# Interface changes in a minibinder against a family 2 glycosyltransferase

The target is a glycosyltransferase family 2 protein from Alteromonadales.

Target sequence: MIGAIIVVYNPDLALAERLLTRVYNQTEHVVIVDNSPKAHDFSKVIEHYEYMHFPANLGIAAAHNHGLRYLLSIGCEYGLLLDQDSQITTDFVFRLSSLMMASKSLKQDIAAIGPSISCSFTNKTERSLIQREVFEYEELVGVTQIIASGMLIDLGFLDQIGFKDEKLFIDGVDHEWCWRARDMGLQIAKAKKIEMVHRLGDSRSKFIGVTYKVGSPIRLYYQFRNILLLSRRSYVPLYWKVRCLGLIPVRFFLNSTMQQNRLDRIRYMLYGLVDGLKGISGSYATNRR

Starting binder sequence: LRLRRYRRRRLRDERGRFISYDEAERILRERASAGRPFTPRNRRIARALNAYLDYQQDKQGLELLRFFVPFYAAILRFFFPGLYRRLRRRLR

Structure prediction before any mutation:
């Protein structure tokens, strides 16, 4: 029994409704966790779904956990995480769950399987410099982490791994969960032949021949803070720590000089660095004095 | 900055003979391809392989650190030579 969890925040309704139609026909249960200020009604697109509305925006980690707890409470074996703008084929869940069920019957201790990600901007499969391949089976590649979009989780491992770290709020949540699972001896895998198209951020720009991803100003608070918070954790890969810490000045410069709302971006980055150095976690609004 | 602790385990096959990590990976891959469930020993081997590969990643992180330190030292020397000289004196 497979349940899908879709977290929405001020969604493009056309994209979200298209995703919901596709996922509704492929899963036994659909959970929508709405972090938007105003609630949304999806009953015109799908008939049966669980809806949770949090107008104060709990962050992605808490939203996932509400969905995961619900799927556990109704006896789901697997949870599929999706972003509001994910694009999946009509056989996506069947193909991905078939790989998961095969790995479970082989007792390979795989906690989550995700698709290969292609960029909608370039139409090429993306490879992260930080994601490392651990081992390779015919259709599965063990990896250090996967993103939440298209992540199929074996819910039977949640009591061992625990839920997402809500103190991170948004950035690094899926990576941290994967790293924690691997620290416990479980595996995270990528399906080599199952692709999902993923939209990269709000916009793309090139700087000296490098593709740069732009987010909202307040997201910079979490990005900078969470690099510092995660770098303190022993199970976080050292390569990730060094790369992210080493690139802080570059990212600070780019967001200070080549983006709109430069003063707001500088303020958020500085608050993030200060809170990260002090070990302060949680939402920006809560930490605001 | 915290580092993962690593102590290399000696791996043995089901007959007790020492095997390399490359052989261990091949054994697990062949077993999965044959459709045979992993034994508790196979899962222990898989965990040891993951720990070893994580250690190899950490070594790559140290190499990246060796790149960043002189890179930023050069930037500091070029743009803030007074501060660079003070910091260098503190490091002897």
């Amino acid at each position: 029994m497979i349940g899908a969890i879709i977290v929405v925040y001020n969604p493009d309704l056309a994209l979200a409704e298209r995703l919901l139609t596709r996922v509704y026909n492929q899963t036994e249960h659909v959970v929508i966790v709405d972090n938007s200020p105003k609630a949304h009604d999806f009953s015109k697109v799908i008939e049966h779904y669980e809806y949770m509305h949090f107008p104060a925006n709990l962050g992605i980690a808490a939203a996932h956990n509400h969905g995961l707890r619900y799927l556990l409470s109704i006896g789901c074996e697997y949870g599929l995480l999706l972003d509001q703008d994910s694009q999946i084929t009509t056989d996506f869940v069947f193909r991905l769950s078939s790989l998961m069920m095969a790995s479970k019957s082989l007792k390979q201790d795989i906690a989550a399987i995700g698709p290969s990600i292609s960029c909608s901007f370039t139409n090429k499969t993306e490879r992260s410099l930080i994601q490392r391949e651990v081992f390779e089976y015919e259709e599965l590649v063990g990896v250090t982490q996967i993103i939440a979009s298209g992540m199929l989780i074996d819910l039977g491992f949640l009591d061992q791994i625990g839920f997402k770290d809500e103190k991170l709020f948004i950035d690094g949540v899926d990576h941290e969960w994967c790293w924690r699972a691997r620290d416990m001896g479980l595996q995270i895998a990528k399906a080599k032949k199952i692709e999902m198209v993923h939209r990269l951020g709000d916009s793309r720009s090139k700087f000296i021949g490098v593709t740069y991803k732009v987010g909202s100003p307040i997201r910079l608070y979490y990005q900078f803070r969470n690099i510092l918070l995660l770098s303190r954790r022993s199970y976080v890969p050292l390569y990730w720590k060094v790369r992210c810490l080493g690139l802080i000045p570059v990212r600070f410069f780019l967001n200070s000089t080549m983006q709109q709302n430069r003063l707001d971006r500088i303020r958020y980055m500085l608050y993030g660095l200060v809170d990260g150095l002090k070990g302060i976690s949680g939402s920006y609004a809560t930490n605001r004095r | 900055l915290r580092l993962r602790r690593y102590r290399r385990r000696r791996l043995r096959d089901e007959r007790g003979r020492f095997i390399s990590y490359d052989e261990a990976e091949r054994i697990l891959r062949e077993r999965a391809s044959a459709g045979r469930p992993f034994t508790p020993r196979n899962r222990r081997i898989a965990r040891a392989l993951n720990a070893y590969l994580d250690y190899q990643q950490d070594k790559q992180g140290l190499e990246l650190l060796r790149f960043f330190v002189p890179f930023y030292a050069a930037i500091l020397r070029f743009f803030f030579p007074g501060l660079y000289r003070r910091l260098r004196r503190r490091l002897r």

All structures, and the effect of every change, are computed predictions rather than measurements.

## The binder's N-terminal loop

Changing binder Leu1 to Pro gives a variant that underperforms the starting design in silico. The leucine rests against Leu238, Lys241 and Leu245 on a target helix, whereas proline finds no stable partner. Farther away, binder Phe38 and Arg43 lose their packing against target Lys107 and Asp109, respectively. The compact proline ring probably cannot cover the surface that leucine reaches, and Leu1 stays.

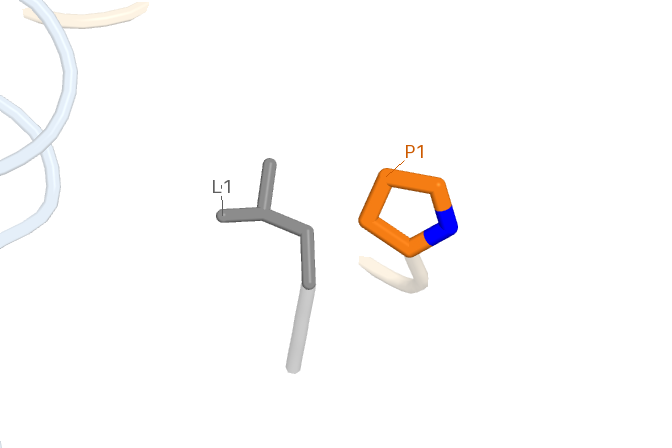
Binder Leu1 to Pro, with the earlier binder laid onto the new pose, the old side chain in gray and the new in orange; target residues, blue in close-ups, are too distant to appear here. Here and below, any dashes link polar atoms that lie close in one sampled model; the text follows the consensus of the predictions, so the two can differ.

## The second helix and the loop before it

The next variant changes Gln60 to Phe and Leu64 to Tyr in the binder's second helix, and it underperforms by a wide margin in silico. In the starting design, Gln60 hydrogen-bonds to target Arg132, and Leu64 sits among target Tyr239, Val242 and Arg243. The variant cannot be placed reliably, so its contacts are unknown. Loss of the hydrogen bond or crowding by the larger rings could be responsible, and neither change is kept.

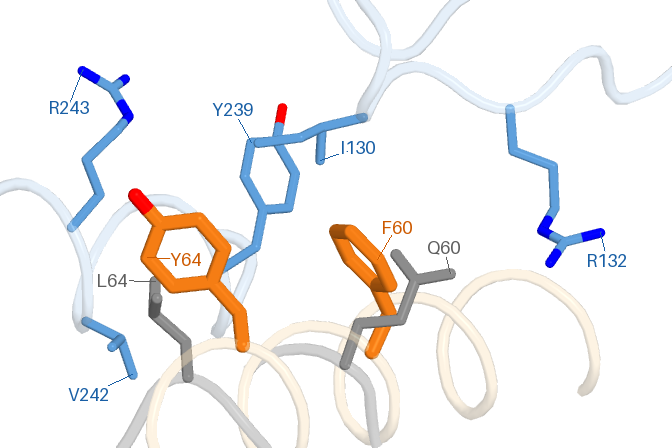
Binder Gln60 to Phe and Leu64 to Tyr, with target Ile130, Arg132, Tyr239, Val242 and Arg243.

Binder Asp58 to Ser, alone in the same helix, also falls far short of the starting design in silico. Aspartate lies against target Leu238 and hydrogen-bonds to its backbone; with serine, no dependable binding arrangement emerges. A carboxylate is a good acceptor for a backbone amide, and the shorter, neutral serine may be unable to take its place. Asp58 is retained.

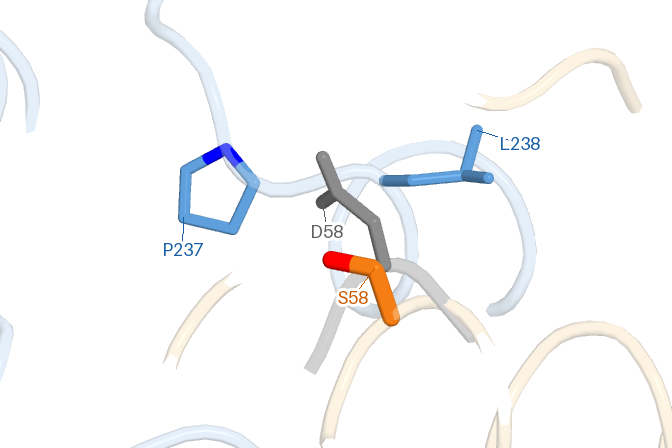
Binder Asp58 to Ser, laid onto the earlier design's pose beside target Pro237 and Leu238.

With binder Phe38 to Leu and Phe68 to Asp together, the design greatly underperforms in silico. Phe38, in the loop between the helices, makes a backbone-to-backbone hydrogen bond with target Leu106 and contacts target Lys107, Gln108 and Tyr137. Phe68, in the second helix, covers target Val242, Gly246 and Leu247. Burying a charge on that nonpolar patch would probably be costly, but the variant's position is uncertain and the two effects cannot be separated. Both phenylalanines remain.

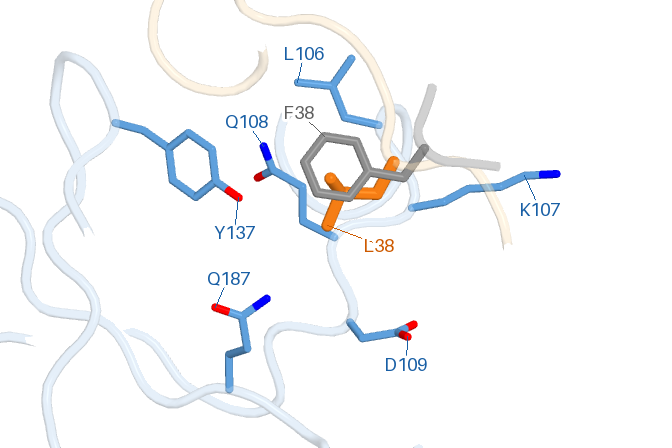
Binder Phe38 to Leu, laid onto the earlier design's pose, with target Leu106 through Asp109, Tyr137 and Gln187.

Pairing binder Arg4 to Val with Leu64 to Ala likewise leaves the variant far behind the starting design in silico. Arg4, in the N-terminal loop, lies near target Arg182, so valine might be expected to relieve repulsion between like charges. Alanine, however, removes most of the side chain that meets target Tyr239, Val242 and Arg243. Lost packing is a plausible cause, although there is no trustworthy pose to confirm it and neither change is isolated. Both are dropped.

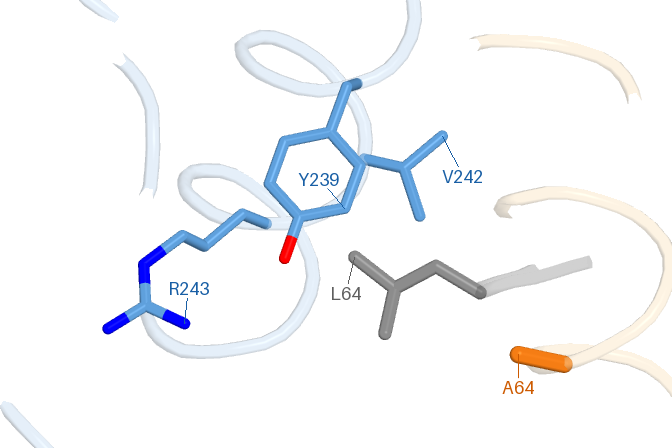
Binder Leu64 to Ala, laid onto the earlier design's pose, with target Tyr239, Val242 and Arg243.

A variant carrying Leu53 to Tyr and Asp58 to Tyr, both in the binder's second helix, underperforms severely in silico. Bulky rings replace the leucine that touches target Val134 and the aspartate that bonds to the backbone of target Leu238, and the prediction no longer settles on a clear complex. The result agrees with the sensitivity of position 58 seen with serine, though Tyr53 may contribute. The starting design remains the best so far.

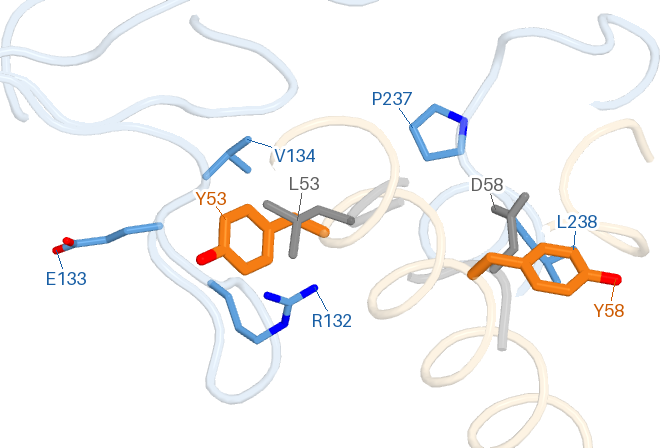
Binder Leu53 to Tyr and Asp58 to Tyr, with target Arg132, Glu133, Val134, Pro237 and Leu238.

Binder Leu53 to His, on its own, outperforms the starting design in silico. Histidine preserves the packing against target Val134 and adds a hydrogen bond to that residue's backbone. Val134 lies in a strand, where an available backbone group could reward a side chain that both packs and bonds. Elsewhere, binder Asn50 gains a hydrogen bond to target Gln187, binder Arg4 no longer sits near target Arg182, and binder Phe38 loses its contact with target Lys107. His53 is carried forward.

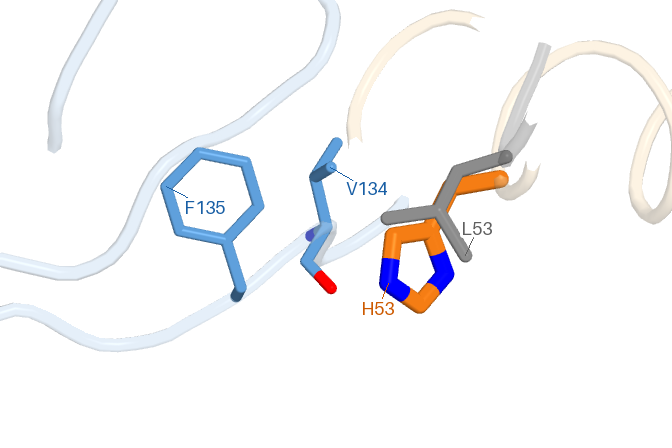
Binder Leu53 to His, with target Val134 and Phe135.

## Contacts around target Leu238 to Pro249

When binder Tyr72 is changed to Met, the variant underperforms the His53 design in silico. From far along the second helix, tyrosine lies against target Gly246 and Pro249 and hydrogen-bonds to the Gly246 backbone. Methionine holds no lasting contact, presumably because it lacks both the ring and the hydroxyl. New packing between binder Arg2 and target Ser234 does not make up the difference, so Tyr72 stays.

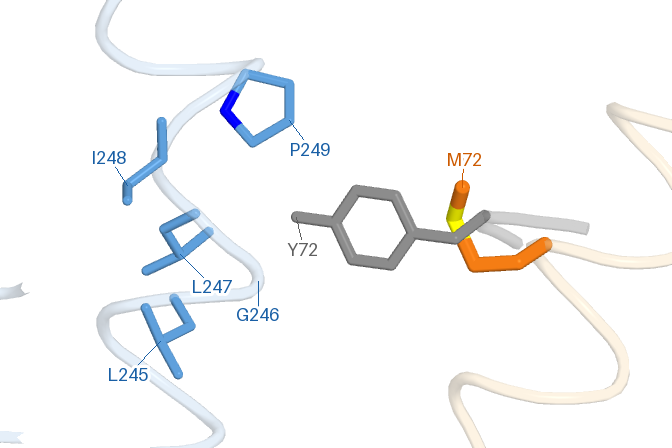
Binder Tyr72 to Met, with target Leu245 through Pro249.

Binder Arg2 to Leu combined with Leu49 to Thr performs about level with the best design so far in silico. In that design, Arg2 of the N-terminal loop only grazes target Tyr235 through Leu238. Leu2 packs against target Leu238, and its backbone hydrogen-bonds to target Lys241. Position 49, in the second helix, has no consistent target partner as either residue. The added contacts bring no evident benefit, and neither change is adopted.

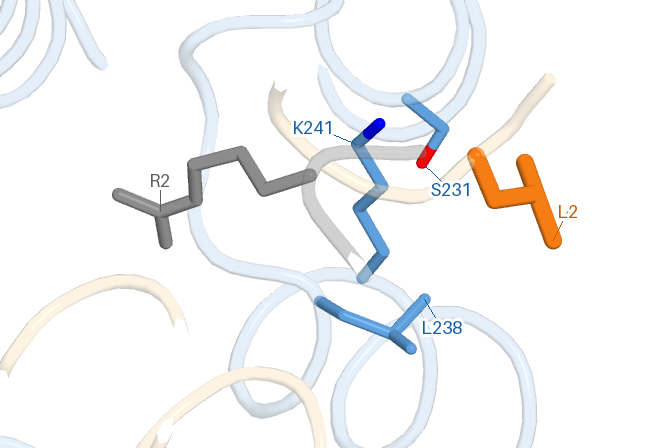
Binder Arg2 to Leu, with the earlier binder laid onto the new pose, beside target Ser231, Leu238 and Lys241.

Binder Phe38 to Leu, now with Leu62 to Phe, heavily underperforms the best design so far in silico. Beforehand, Phe38 bonds through its backbone to target Leu106 and packs against target Gln108 and Tyr137, while Leu62 in the second helix just brushes target Leu238. The new contacts cannot be assigned with confidence. Both variants containing Leu38 fare poorly, which suggests that the aromatic ring matters, but each carries a second change. This pair is discarded.

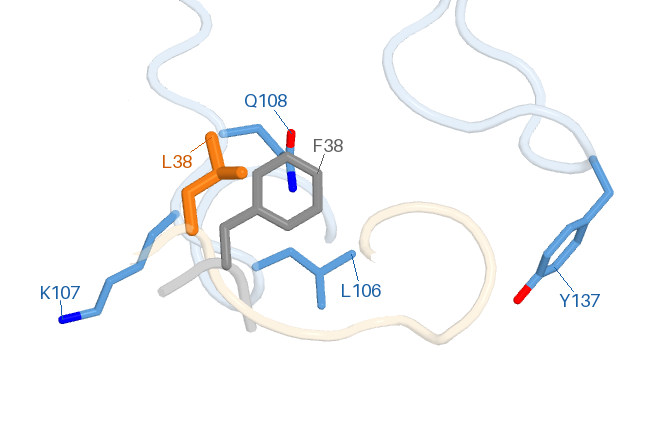
Binder Phe38 to Leu, with target Leu106, Lys107, Gln108 and Tyr137.

## Contacts along target Arg132 to Tyr137

Changing Gln57 to Gly and Gln60 to Glu in the binder's second helix yields a variant that outperforms the best design so far in silico. At position 60, the hydrogen bond to target Arg132 becomes a salt bridge. Gln57 also packs against that arginine, whereas glycine only skims it and target Tyr239. Charge pairing is an attractive explanation, though the glycine's share is unknown. Meanwhile, binder Arg2 gains packing against target Arg232 and Ser234, binder Arg4 is again near target Arg182, and binder Tyr72 loses its hydrogen bond to target Gly246. Both changes are kept.

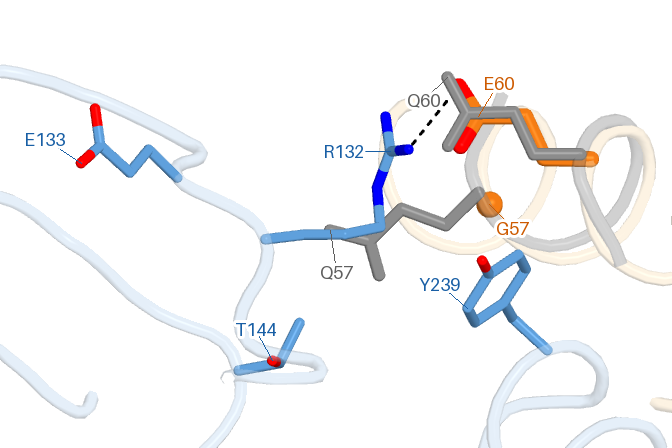
Binder Gln57 to Gly and Gln60 to Glu, with target Arg132, Glu133, Thr144 and Tyr239.

A variant adding Ala46 to Gln and Pro70 to Ser, again in the binder's second helix, outperforms that design in silico. Alanine scarcely reaches target Tyr137 and Gln187, while the longer glutamine lies against target Phe135 and Tyr137 and hydrogen-bonds to the tyrosine. Binder Arg29 also gains contact with target Tyr137, and binder Arg43 and Tyr72 form hydrogen bonds to the backbones of target Lys107 and Gly246, respectively. The contacts point toward Gln46, since position 70 has no persistent target partner before or after. Removing a proline could still help by regularizing the helix. Both changes are carried forward.

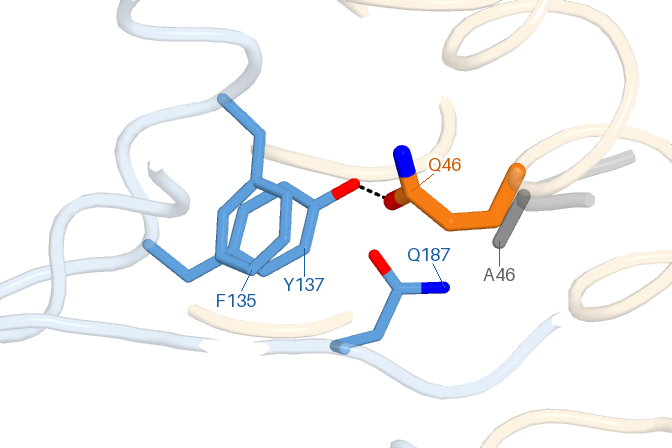
Binder Ala46 to Gln, with target Phe135, Tyr137 and Gln187.

Two changes in binder loops, Leu1 to Ile and Pro37 to Leu, together underperform the best design so far by a large margin in silico. Leu1 packs against target Lys241, but isoleucine makes only glancing contact with target Ser231, Leu238 and Leu245. Position 37 shifts from target Leu106 to target Tyr137, and binder Leu28 and Arg29 lose their contacts with that tyrosine. The hydrogen bond from the backbone of binder Arg2 to target Lys241 also disappears. Leu37 may displace the first helix from Tyr137, or Ile1 may loosen the N-terminus. Neither is kept.

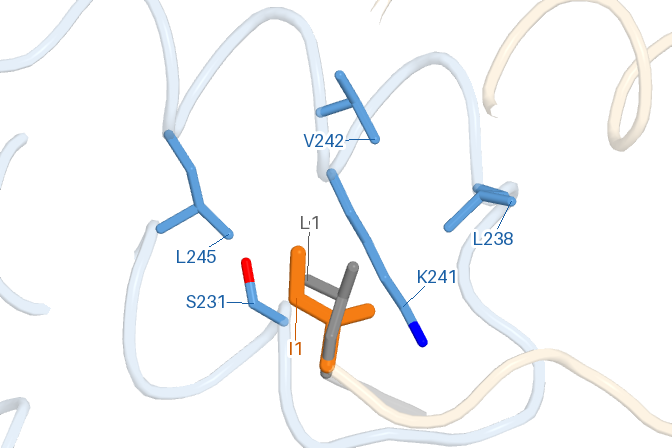
Binder Leu1 to Ile, with target Ser231, Leu238, Lys241, Val242 and Leu245.

Shortening binder Glu60 to Asp roughly matches the best design so far in silico. Aspartate maintains the salt bridge with target Arg132 and adds packing against target Tyr239, while the backbone of binder His53 loses a hydrogen bond to that arginine. The negative charge appears to matter more here than side-chain length. Glu60 is retained.

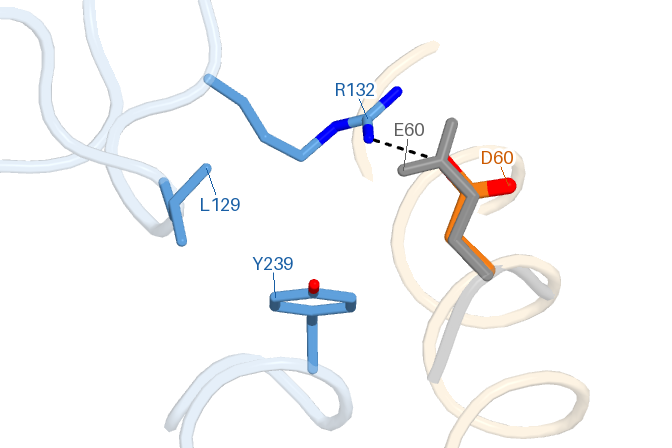
Binder Glu60 to Asp, with target Leu129, Arg132 and Tyr239.

## The interface as a whole

The best design overall carries Ala46 to Gln, Leu53 to His, Gln57 to Gly, Gln60 to Glu and Pro70 to Ser. It far outperforms the starting design in silico, and its interface is predicted with confidence.

Final binder sequence: LRLRRYRRRRLRDERGRFISYDEAERILRERASAGRPFTPRNRRIQRALNAYHDYQGDKEGLELLRFFVSFYAAILRFFFPGLYRRLRRRLR

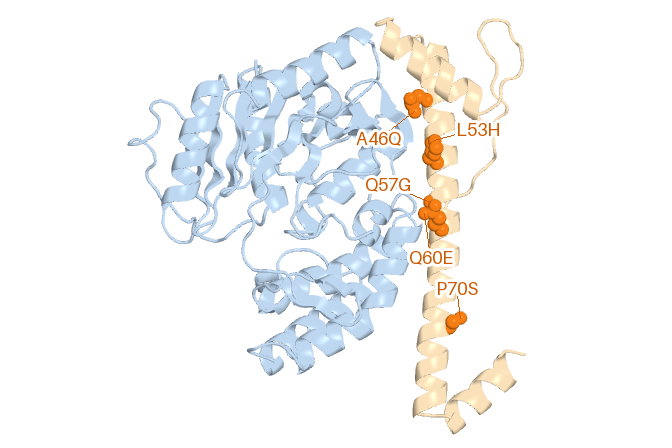
The final complex, with the target in pale blue, the binder in pale orange and the side chains that differ from the start as orange spheres.

The predictions favor a binder whose second helix offers polar partners to the target stretch from Arg132 to Tyr137. Histidine at binder position 53, against target Val134, is the only gain isolated by a single change. An acid of either length at position 60, facing target Arg132, and glutamine at position 46, against target Phe135 and Tyr137, also appear favorable, although Glu60 arrives with Gly57 and Gln46 with Ser70. Salt bridges from binder Arg43 to target Asp109 and from binder Asp54 to target Arg182 appear in both the starting and final designs, but are untested.

Along target Leu238 to Pro249, single changes support keeping binder Leu1 for packing, and binder Asp58 and Tyr72 for their hydrogen bonds to the target backbone. Paired changes suggest, less firmly, keeping a medium-sized nonpolar residue at binder position 64, an aromatic one at 68, and the binder's Pro37 and Phe38 beside target Leu106. The predictions argue against removing side chains that bond to the target backbone and, more tentatively, against shrinking, enlarging or charging the nonpolar residues that already fit.